A nanobody against an antibiotic biosynthesis monooxygenase from Sphingobacteriaceae

The target is an antibiotic biosynthesis monooxygenase from Sphingobacteriaceae, perhaps one domain of it: MMIRLVKMEFEEDKVALFSSIFEKVKPMILKMDGCVDVNLHQDIKNSNIFFTISHWENEAALNVYRDSELFIKTWKKVKPLFKNKAEAWSLSS

The binder is a nanobody, numbered sequentially along the chain, and its starting sequence is: DVQLVESGGGLVQPGGSLRLSCAASGDISGVYRYGWYRQAPGKQRELVATISSSGALFYADSVKGRFTISRDNAKNTVYLQMNSLRPEDTAVYYCNADAETSRGIELEYWGQGTLVTVSS

Structure prediction before any mutation:
């Protein structure tokens, strides 16, 4: 079991668009083989900062997702909305 | 930083072929995906093909069976073989790289683009 944490900081006027994108893609991510869950969390103090926290059976399952059409197309839509570069961590559980 | 330099664009007849090259240099250790995108006049940039560090391939439906992405790790070069070219393939083709640093920073790099014109 591993945890994937992704921090994203958006331009203030792009927050609603990102939230909409995540709502649409969450069910599709959950269908990926080896995906245990994925949830979106918004920073209480800085509402333009979000974290996705996802759990994967192993790193190989995460890597298959990251190589998928779903990830490639989603990331392409999301990257232009960033105020700052995204950061990510792969953590033991 | 990563630098991407495309070459191989030009004028070609319908049904013809071209091979694009993208030479990657700099700190490429964190690159996990290379890709080709294209942008036709008056249109949005669109994904054409990708190759991941694991060798996983993706192709847009419009190019499947006609285009092949590949790489030469010894030369740090990514190729796009374009066969059976059509007028709608006319665009500026861009090489792209997605990278994640050892500190987890997600980065994106683009080349300058190379023009492909398919015209009789």
């Amino acid at each position: 079991m591993m945890i994937r944490l992704v921090k994203m900081e958006f331009e203030e006027d792009k927050v609603a668009l990102f939230s909409s994108i995540f709502e649409k893609v969450k069910p599709m991510i959950l269908k990926m083989d080896g995906c245990v869950d994925v949830n979106l969390h918004q920073d209480i103090k800085n509402s333009n900062i979000f974290f996705t926290i996802s759990h994967w059976e192993n790193e190989a399952a995460l890597n298959v997702y990251r190589d998928s059409e779903l990830f490639i197309k989603t990331w392409k839509k999301v990257k232009p909305l960033f105020k700052n570069k995204a950061e990510a961590w792969s953590l033991s559980s | 930083d990563v630098q991407l330099v495309e070459s191989g664009g030009g004028l070609v007849q319908p049904g013809g072929s071209l091979r694009l090259s993208c030479a990657a240099s700099g700190d490429i250790s964190g690159v996990y995906r290379y890709g080709w995108y294209r942008q036709a006049p008056g249109k949005q940039r669109e994904l054409v093909a990708t190759i991941s560090s694991s060798g996983a391939l993706f192709y847009a439906d419009s190019v499947k069976g006609r285009f092949t992405i590949s790489r030469d790790n010894a030369k740090n070069t990514v190729y796009l073989q374009m066969n059976s070219l059509r007028p709608e393939d006319t665009a500026v083709y861009y090489c792209n790289a997605d990278a994640e640093t050892s500190r987890g920073i997600e980065l994106e790099y683009w080349g300058q683009g190379t023009l492909v014109t398919v015209s009789s």

Every structure and every binding outcome here was computed by a structure prediction model and its interface scoring; none was measured.

In the starting model, the nanobody faces target helices carrying R66, D67, E69, I72, K73, W75, K76 and K79, and an edge formed by R4 and the stretch K85 to W89. From CDR1, binder Y32 packs on R66, while R33 hydrogen-bonds to the backbone of R66, pairs with D67 and packs on I72. In CDR2, S52 and S54 hydrogen-bond to D67, A56 packs on D67, and F58 lies on E69 and K73. Framework Y37 touches K76. In CDR3, D98 and E108 form salt bridges with K79, E100 and E106 with R4 and R66. E106 also packs on W75 and A86, I105 and L107 pack on K85, and the backbones of G104 and E106 bond to those of A88 and A86.

The first mutant carries I105T and E108D, both in CDR3. The predicted effect is neutral, and the starting design stays the best. Binder T105 still packs on the target's K85, and D108 still pairs with K79. Aspartate keeps the negative charge of glutamate, which probably explains why the shorter side chain is tolerated.

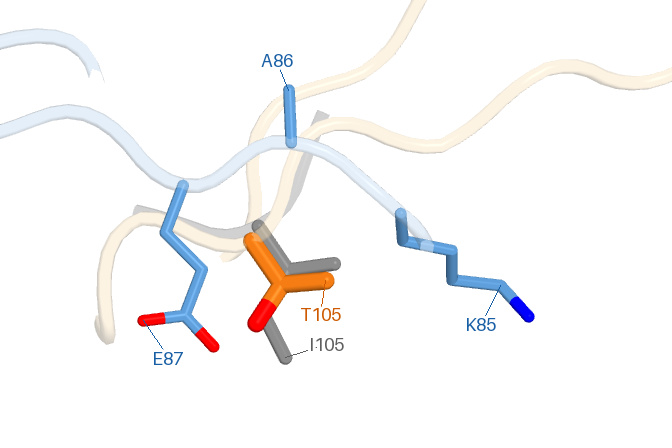
Close-up of I105T, with the old side chain in gray, the new one in orange and target residues K85, A86 and E87 in blue. Dashes in these pictures mark polar contacts in a single prediction; some don't hold up in repeat predictions, and the text doesn't count them.

The next mutant combines F58Y in CDR2 with L107I in CDR3. It performs about as well in silico as the best design so far, which is retained. Y58 keeps F58's contacts with target E69 and K73 and adds I72; I107 stays on K85. Both mutations are conservative, one keeping an aromatic ring and the other a greasy side chain of the same size.

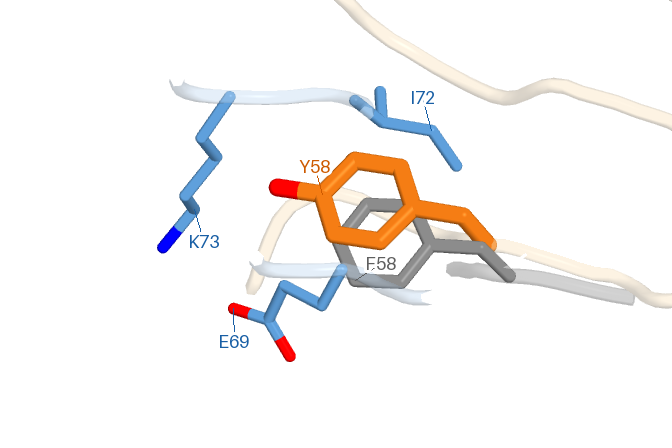
Close-up of F58Y beside target residues E69, I72 and K73.

S52E and S54H in CDR2 are now joined by G104I in CDR3. This mutant strongly underperforms in silico and is dropped. The two serines had hydrogen-bonded to the target's D67, and G104 had paired backbones with A88. The model gives no reliable placement for the mutant, so new contacts cannot be read. E52 would bring negative charge towards acidic D67, a plausible part of the problem.

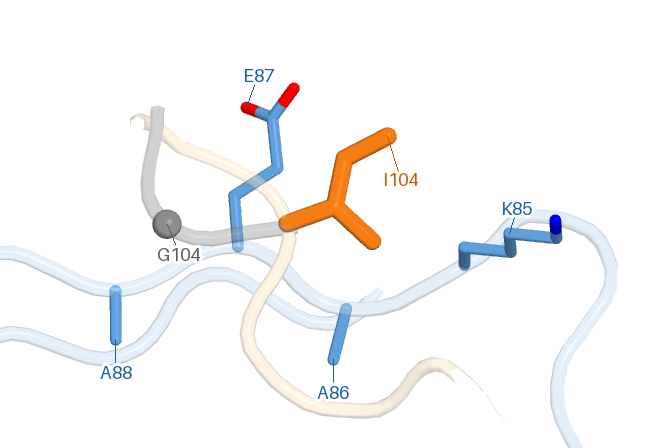
Close-up of G104I beside target residues K85, A86, E87 and A88.

Another mutant pairs S54E with L107F. The predicted effect is strongly negative, and the best design so far is unchanged. S54 had bonded to the target's D67 and L107 had packed on K85, but the mutant again lacks a trustworthy pose. Repulsion between E54 and D67 may contribute; the bulkier F107 cannot be excluded.

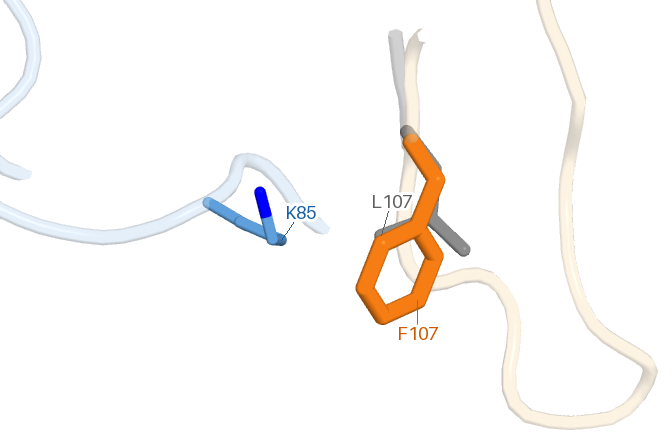
Close-up of L107F beside target residue K85.

S54R comes next, together with E108D. This mutant outperforms the best design so far in silico and replaces it. In place of serine's hydrogen bond, R54 forms a salt bridge with the target's D67 and packs on N63. D108 keeps the contacts of E108 with K79. Opposite charges at position 54 are the likelier source of the gain, since E108D was also part of a neutral mutant, but S54R was not tested alone.

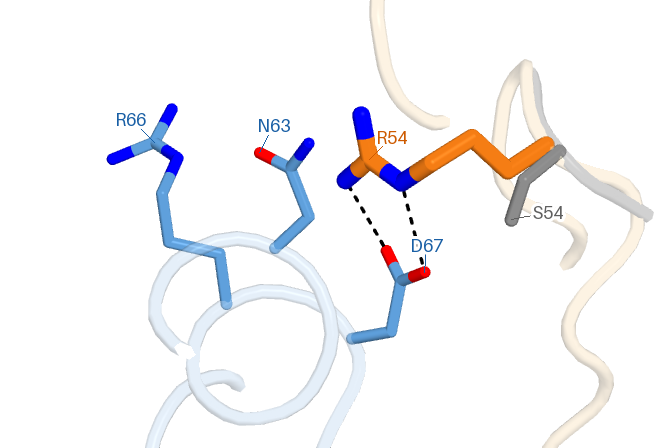
Close-up of S54R beside target residues N63, R66 and D67.

On that background, a mutant takes R33G in CDR1 with S52Y and F58G in CDR2. It falls far behind in silico, and its mutations are not kept. R33 had bonded to the target's R66 backbone, paired with D67 and packed on F71 and I72; S52 had bonded to D67, and F58 had covered E69. No dependable pose replaces them. Glycine has no side chain to supply such contacts, which probably hurts at both 33 and 58.

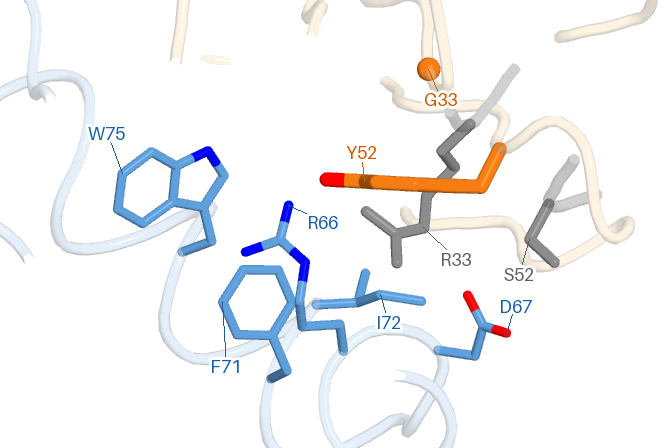
Close-up of R33G and S52Y beside target residues R66, D67, F71, I72 and W75.

Two CDR3 mutations follow, D98E and E106L. The mutant outperforms its predecessor in silico and becomes the best design so far. E98 keeps the salt bridge with the target's K79. L106 gives up E106's salt bridges with R4 and R66, yet still packs on W75 and A86, adds A88, and keeps the backbone bond to A86. A greasy side chain probably suits these nonpolar neighbors better, though the two mutations are not separated.

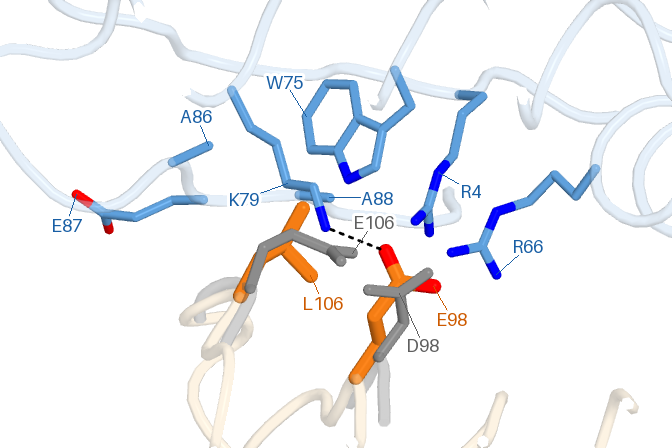
Close-up of E106L and D98E beside target residues R4, R66, W75, K79, A86, E87 and A88.

L107D and D108N change neighboring CDR3 positions. The predicted effect is negative, and the mutant is set aside. D107 gains a salt bridge with the target's K85 while still packing on it, but N108 has only a hydrogen bond to K79 where D108 had a salt bridge. The new charge pair evidently does not rescue the mutant; losing the negative charge at 108 is one likely cost.

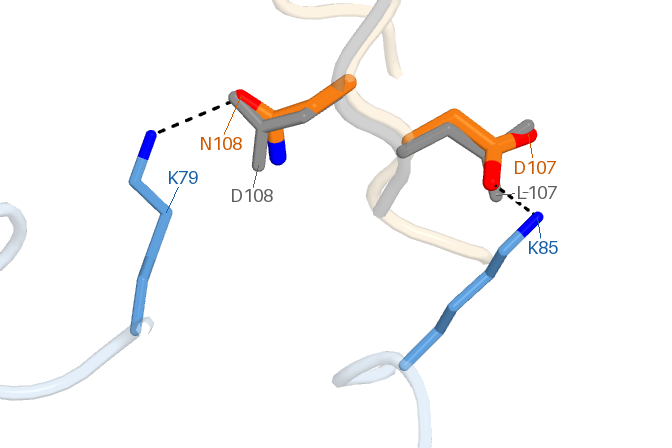
Close-up of L107D and D108N beside target residues K79 and K85.

F58K in CDR2 is tried with E98Q in CDR3. This mutant underperforms by a wide margin in silico, so the best design so far stands. F58 had packed on the target's E69, I72 and K73, and E98 had paired with K79. The mutant's pose is too uncertain to show what takes their place. K58 would put positive charge near K73, while Q98 cannot form a salt bridge; either could contribute.

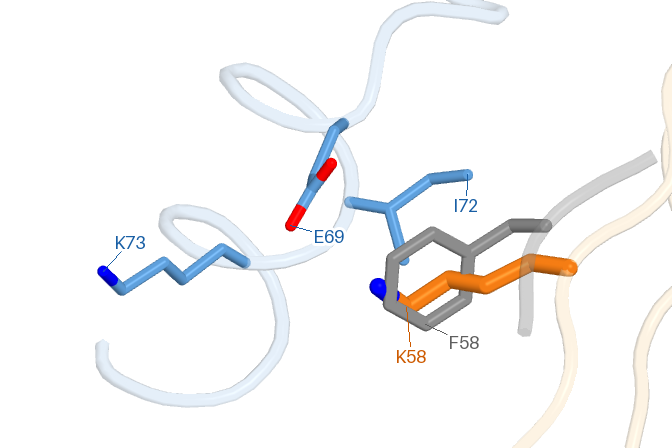
Close-up of F58K beside target residues E69, I72 and K73.

A mutant with Y32V in CDR1 and T50I in CDR2 comes next. Its predicted effect is neutral, and neither mutation is carried forward. V32 makes only a marginal contact with the target's R66, where Y32 had packed, but I50 now packs on I72. E100 gains a salt bridge with R66, while R33 loses its pairing with D67. These gains and losses may roughly cancel.

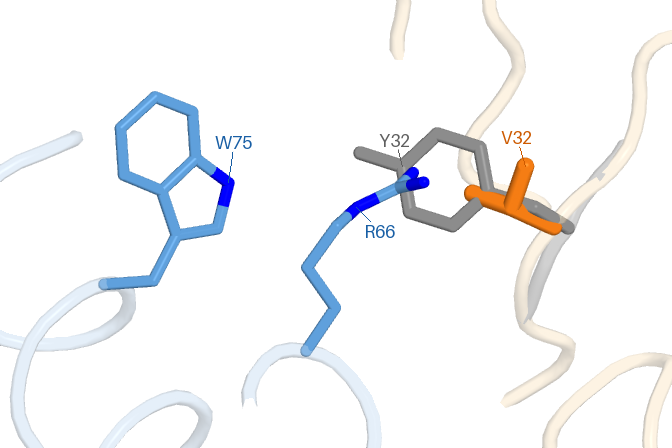
Close-up of Y32V beside target residues R66 and W75.

S52Q is combined with the CDR3 mutations R103F and G104R. In silico the mutant does far worse than the best design so far, which remains in place. R104 keeps the backbone bond to the target's A88 and even packs on W89. Around D67, however, Q52 packs without S52's hydrogen bond, R33 loses its salt bridge and A56 loses its contact. Weaker polar pairing with D67 probably matters more than the added contact at W89.

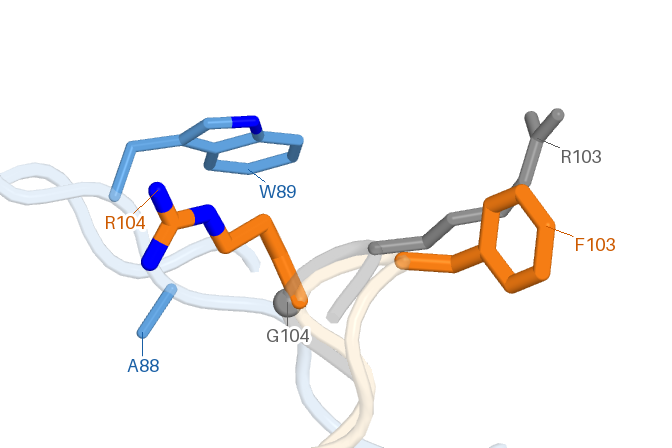
Close-up of G104R and R103F beside target residues A88 and W89.

R33I, L106M and D108Q form the next mutant. The predicted effect is strongly negative, and all three are discarded. I33 retains only a faint contact with the target's I72, losing R33's bond to the R66 backbone and its salt bridge with D67. M106 stays on W75 and A86 but leaves A88; Q108 hydrogen-bonds to K79 without a salt bridge. The loss of charge at 33 and 108 is the plainest likely cause.

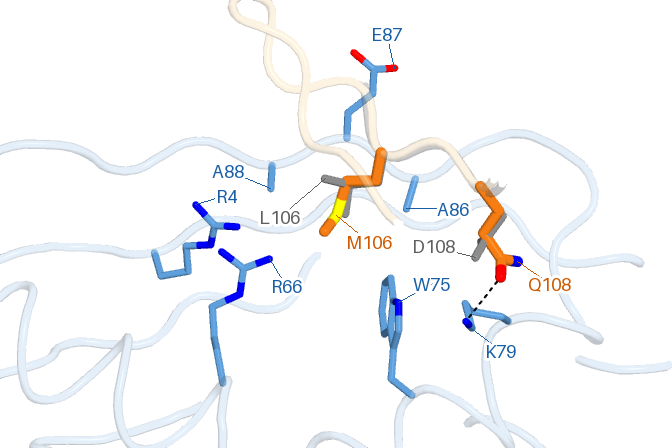
Close-up of L106M and D108Q beside target residues R4, R66, W75, K79, A86, E87 and A88.

Y32R is paired with L106Y. This mutant underperforms in silico, and the best design so far is kept. Y106 preserves L106's contacts and adds a hydrogen bond to the target's R4, and E100 gains a salt bridge with R66. Against that, R32 sits near R66, where Y32 had packed. Repulsion between the two arginines may outweigh the gains, although L106Y could also be at fault.

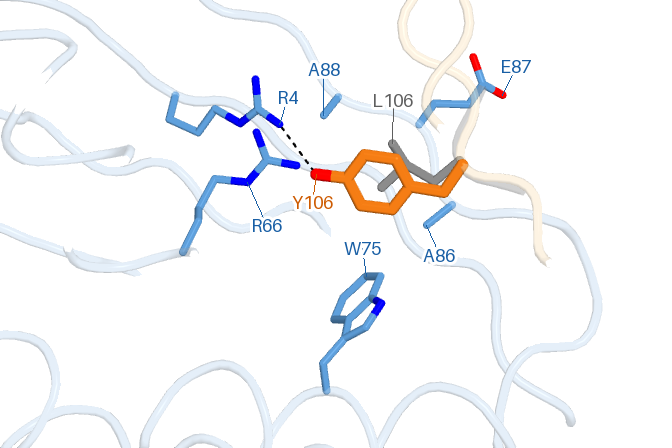
Close-up of L106Y beside target residues R4, R66, W75, A86, E87 and A88.

R54W in CDR2 is joined by I105L in CDR3. The mutant is much weaker by prediction and is not adopted. R54 had packed on the target's N63 and paired with D67, despite lying close to like-charged R66; W54 only grazes N63 and D67. L105 moves from K85 to E87. An uncharged tryptophan cannot replace the salt bridge with D67, probably a major part of the loss.

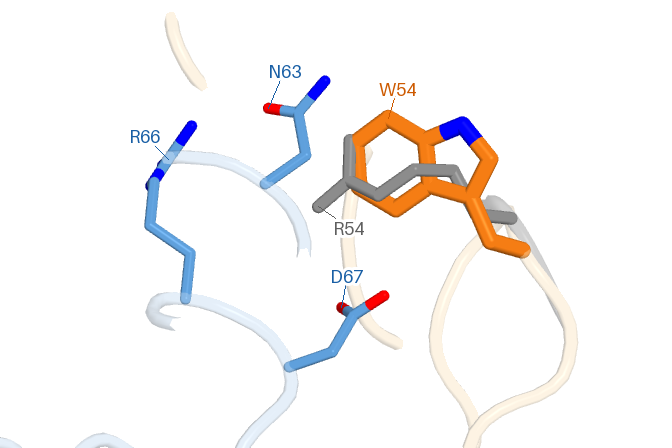
Close-up of R54W beside target residues N63, R66 and D67.

Three CDR3 mutations come together in A99S, E100Q and I105T. The mutant outperforms the best design so far in silico and takes its place. Q100 trades E100's salt bridge with the target's R4 for a side-chain hydrogen bond to the backbone of A88. The backbone of R103 gains a bond to W89, T105 still packs on K85, and S99, like A99, has no steady contact. The extra hydrogen bonds along the target's edge may explain the gain, but no single mutation can claim it.

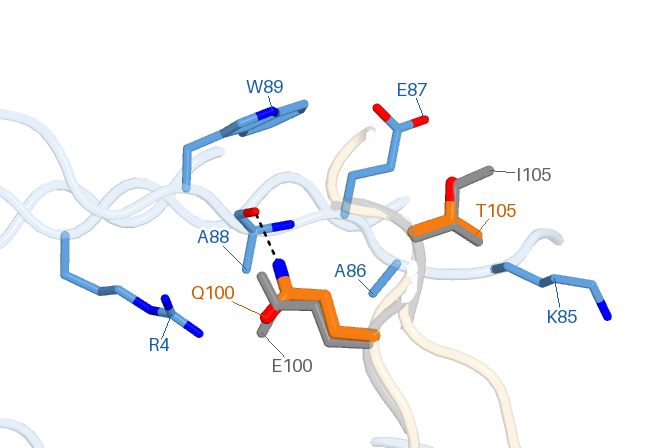
Close-up of I105T and E100Q beside target residues R4, K85, A86, E87, A88 and W89.

F58W and D108V are now introduced together. The predicted effect is strongly negative, and the mutant is rejected. W58 still packs on the target's E69 and I72 but loses K73, and V108 scarcely meets K79, which D108 had held by a salt bridge. Valine's lack of charge is a likely cause; tryptophan's larger size may add to it.

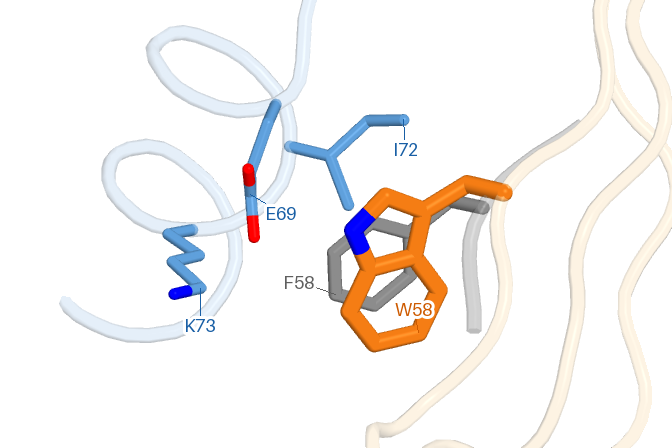
Close-up of F58W beside target residues E69, I72 and K73.

Another mutant brings F58S, T105V and L106S. It trails the best design so far by a wide margin in silico, and none of the three is kept. S58 barely reaches the target's E69 and I72. V105 packs on E87 as well as K85, but S106 keeps only A86, losing W75 and A88, and the R103 backbone bond to W89 disappears. Small, polar serines probably cannot fill the places of phenylalanine and leucine.

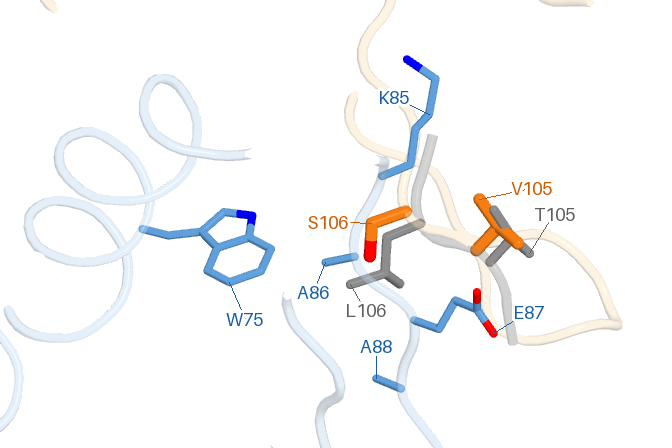
Close-up of L106S and T105V beside target residues W75, K85, A86, E87 and A88.

The best design overall is therefore the mutant that brought in A99S, E100Q and I105T, on top of S54R, E108D, D98E and E106L. It is predicted to bind far better than the starting design, and its sequence is: DVQLVESGGGLVQPGGSLRLSCAASGDISGVYRYGWYRQAPGKQRELVATISSRGALFYADSVKGRFTISRDNAKNTVYLQMNSLRPEDTAVYYCNAESQTSRGTLLDYWGQGTLVTVSS

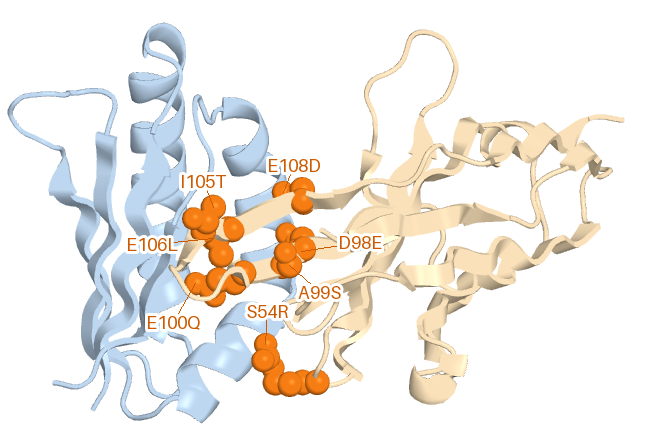
The whole final complex, with the target in pale blue, the binder in pale orange and the side chains that differ from the start as orange spheres.

What the predictions favor is a binder that matches charge on the helices and places a greasy residue against the edge. Around the target's D67, they favor arginine at 33 and 54 and serine at 52; every mutant that replaced R33 or S52, or put glutamate, histidine or tryptophan at 54, did far worse, always alongside other mutations. Over E69, I72 and K73, position 58 wants phenylalanine, with tyrosine tolerated; glycine, serine, lysine and tryptophan all appeared in failing mutants. Facing K79, position 108 wants an acid, either aspartate or glutamate, and an acid also looks right at 98.

By W75, A86 and A88, leucine is the best choice seen at 106, since methionine, tyrosine and serine all came in weaker mutants. Glycine at 104 is best left alone. Against K85, position 105 accepts isoleucine or threonine, and 107 accepts leucine or isoleucine, while phenylalanine or aspartate at 107 came with losses. Near R66, an added arginine at 32 is best avoided. Because most mutations were tested in company, these are preferences to test singly, not settled rules.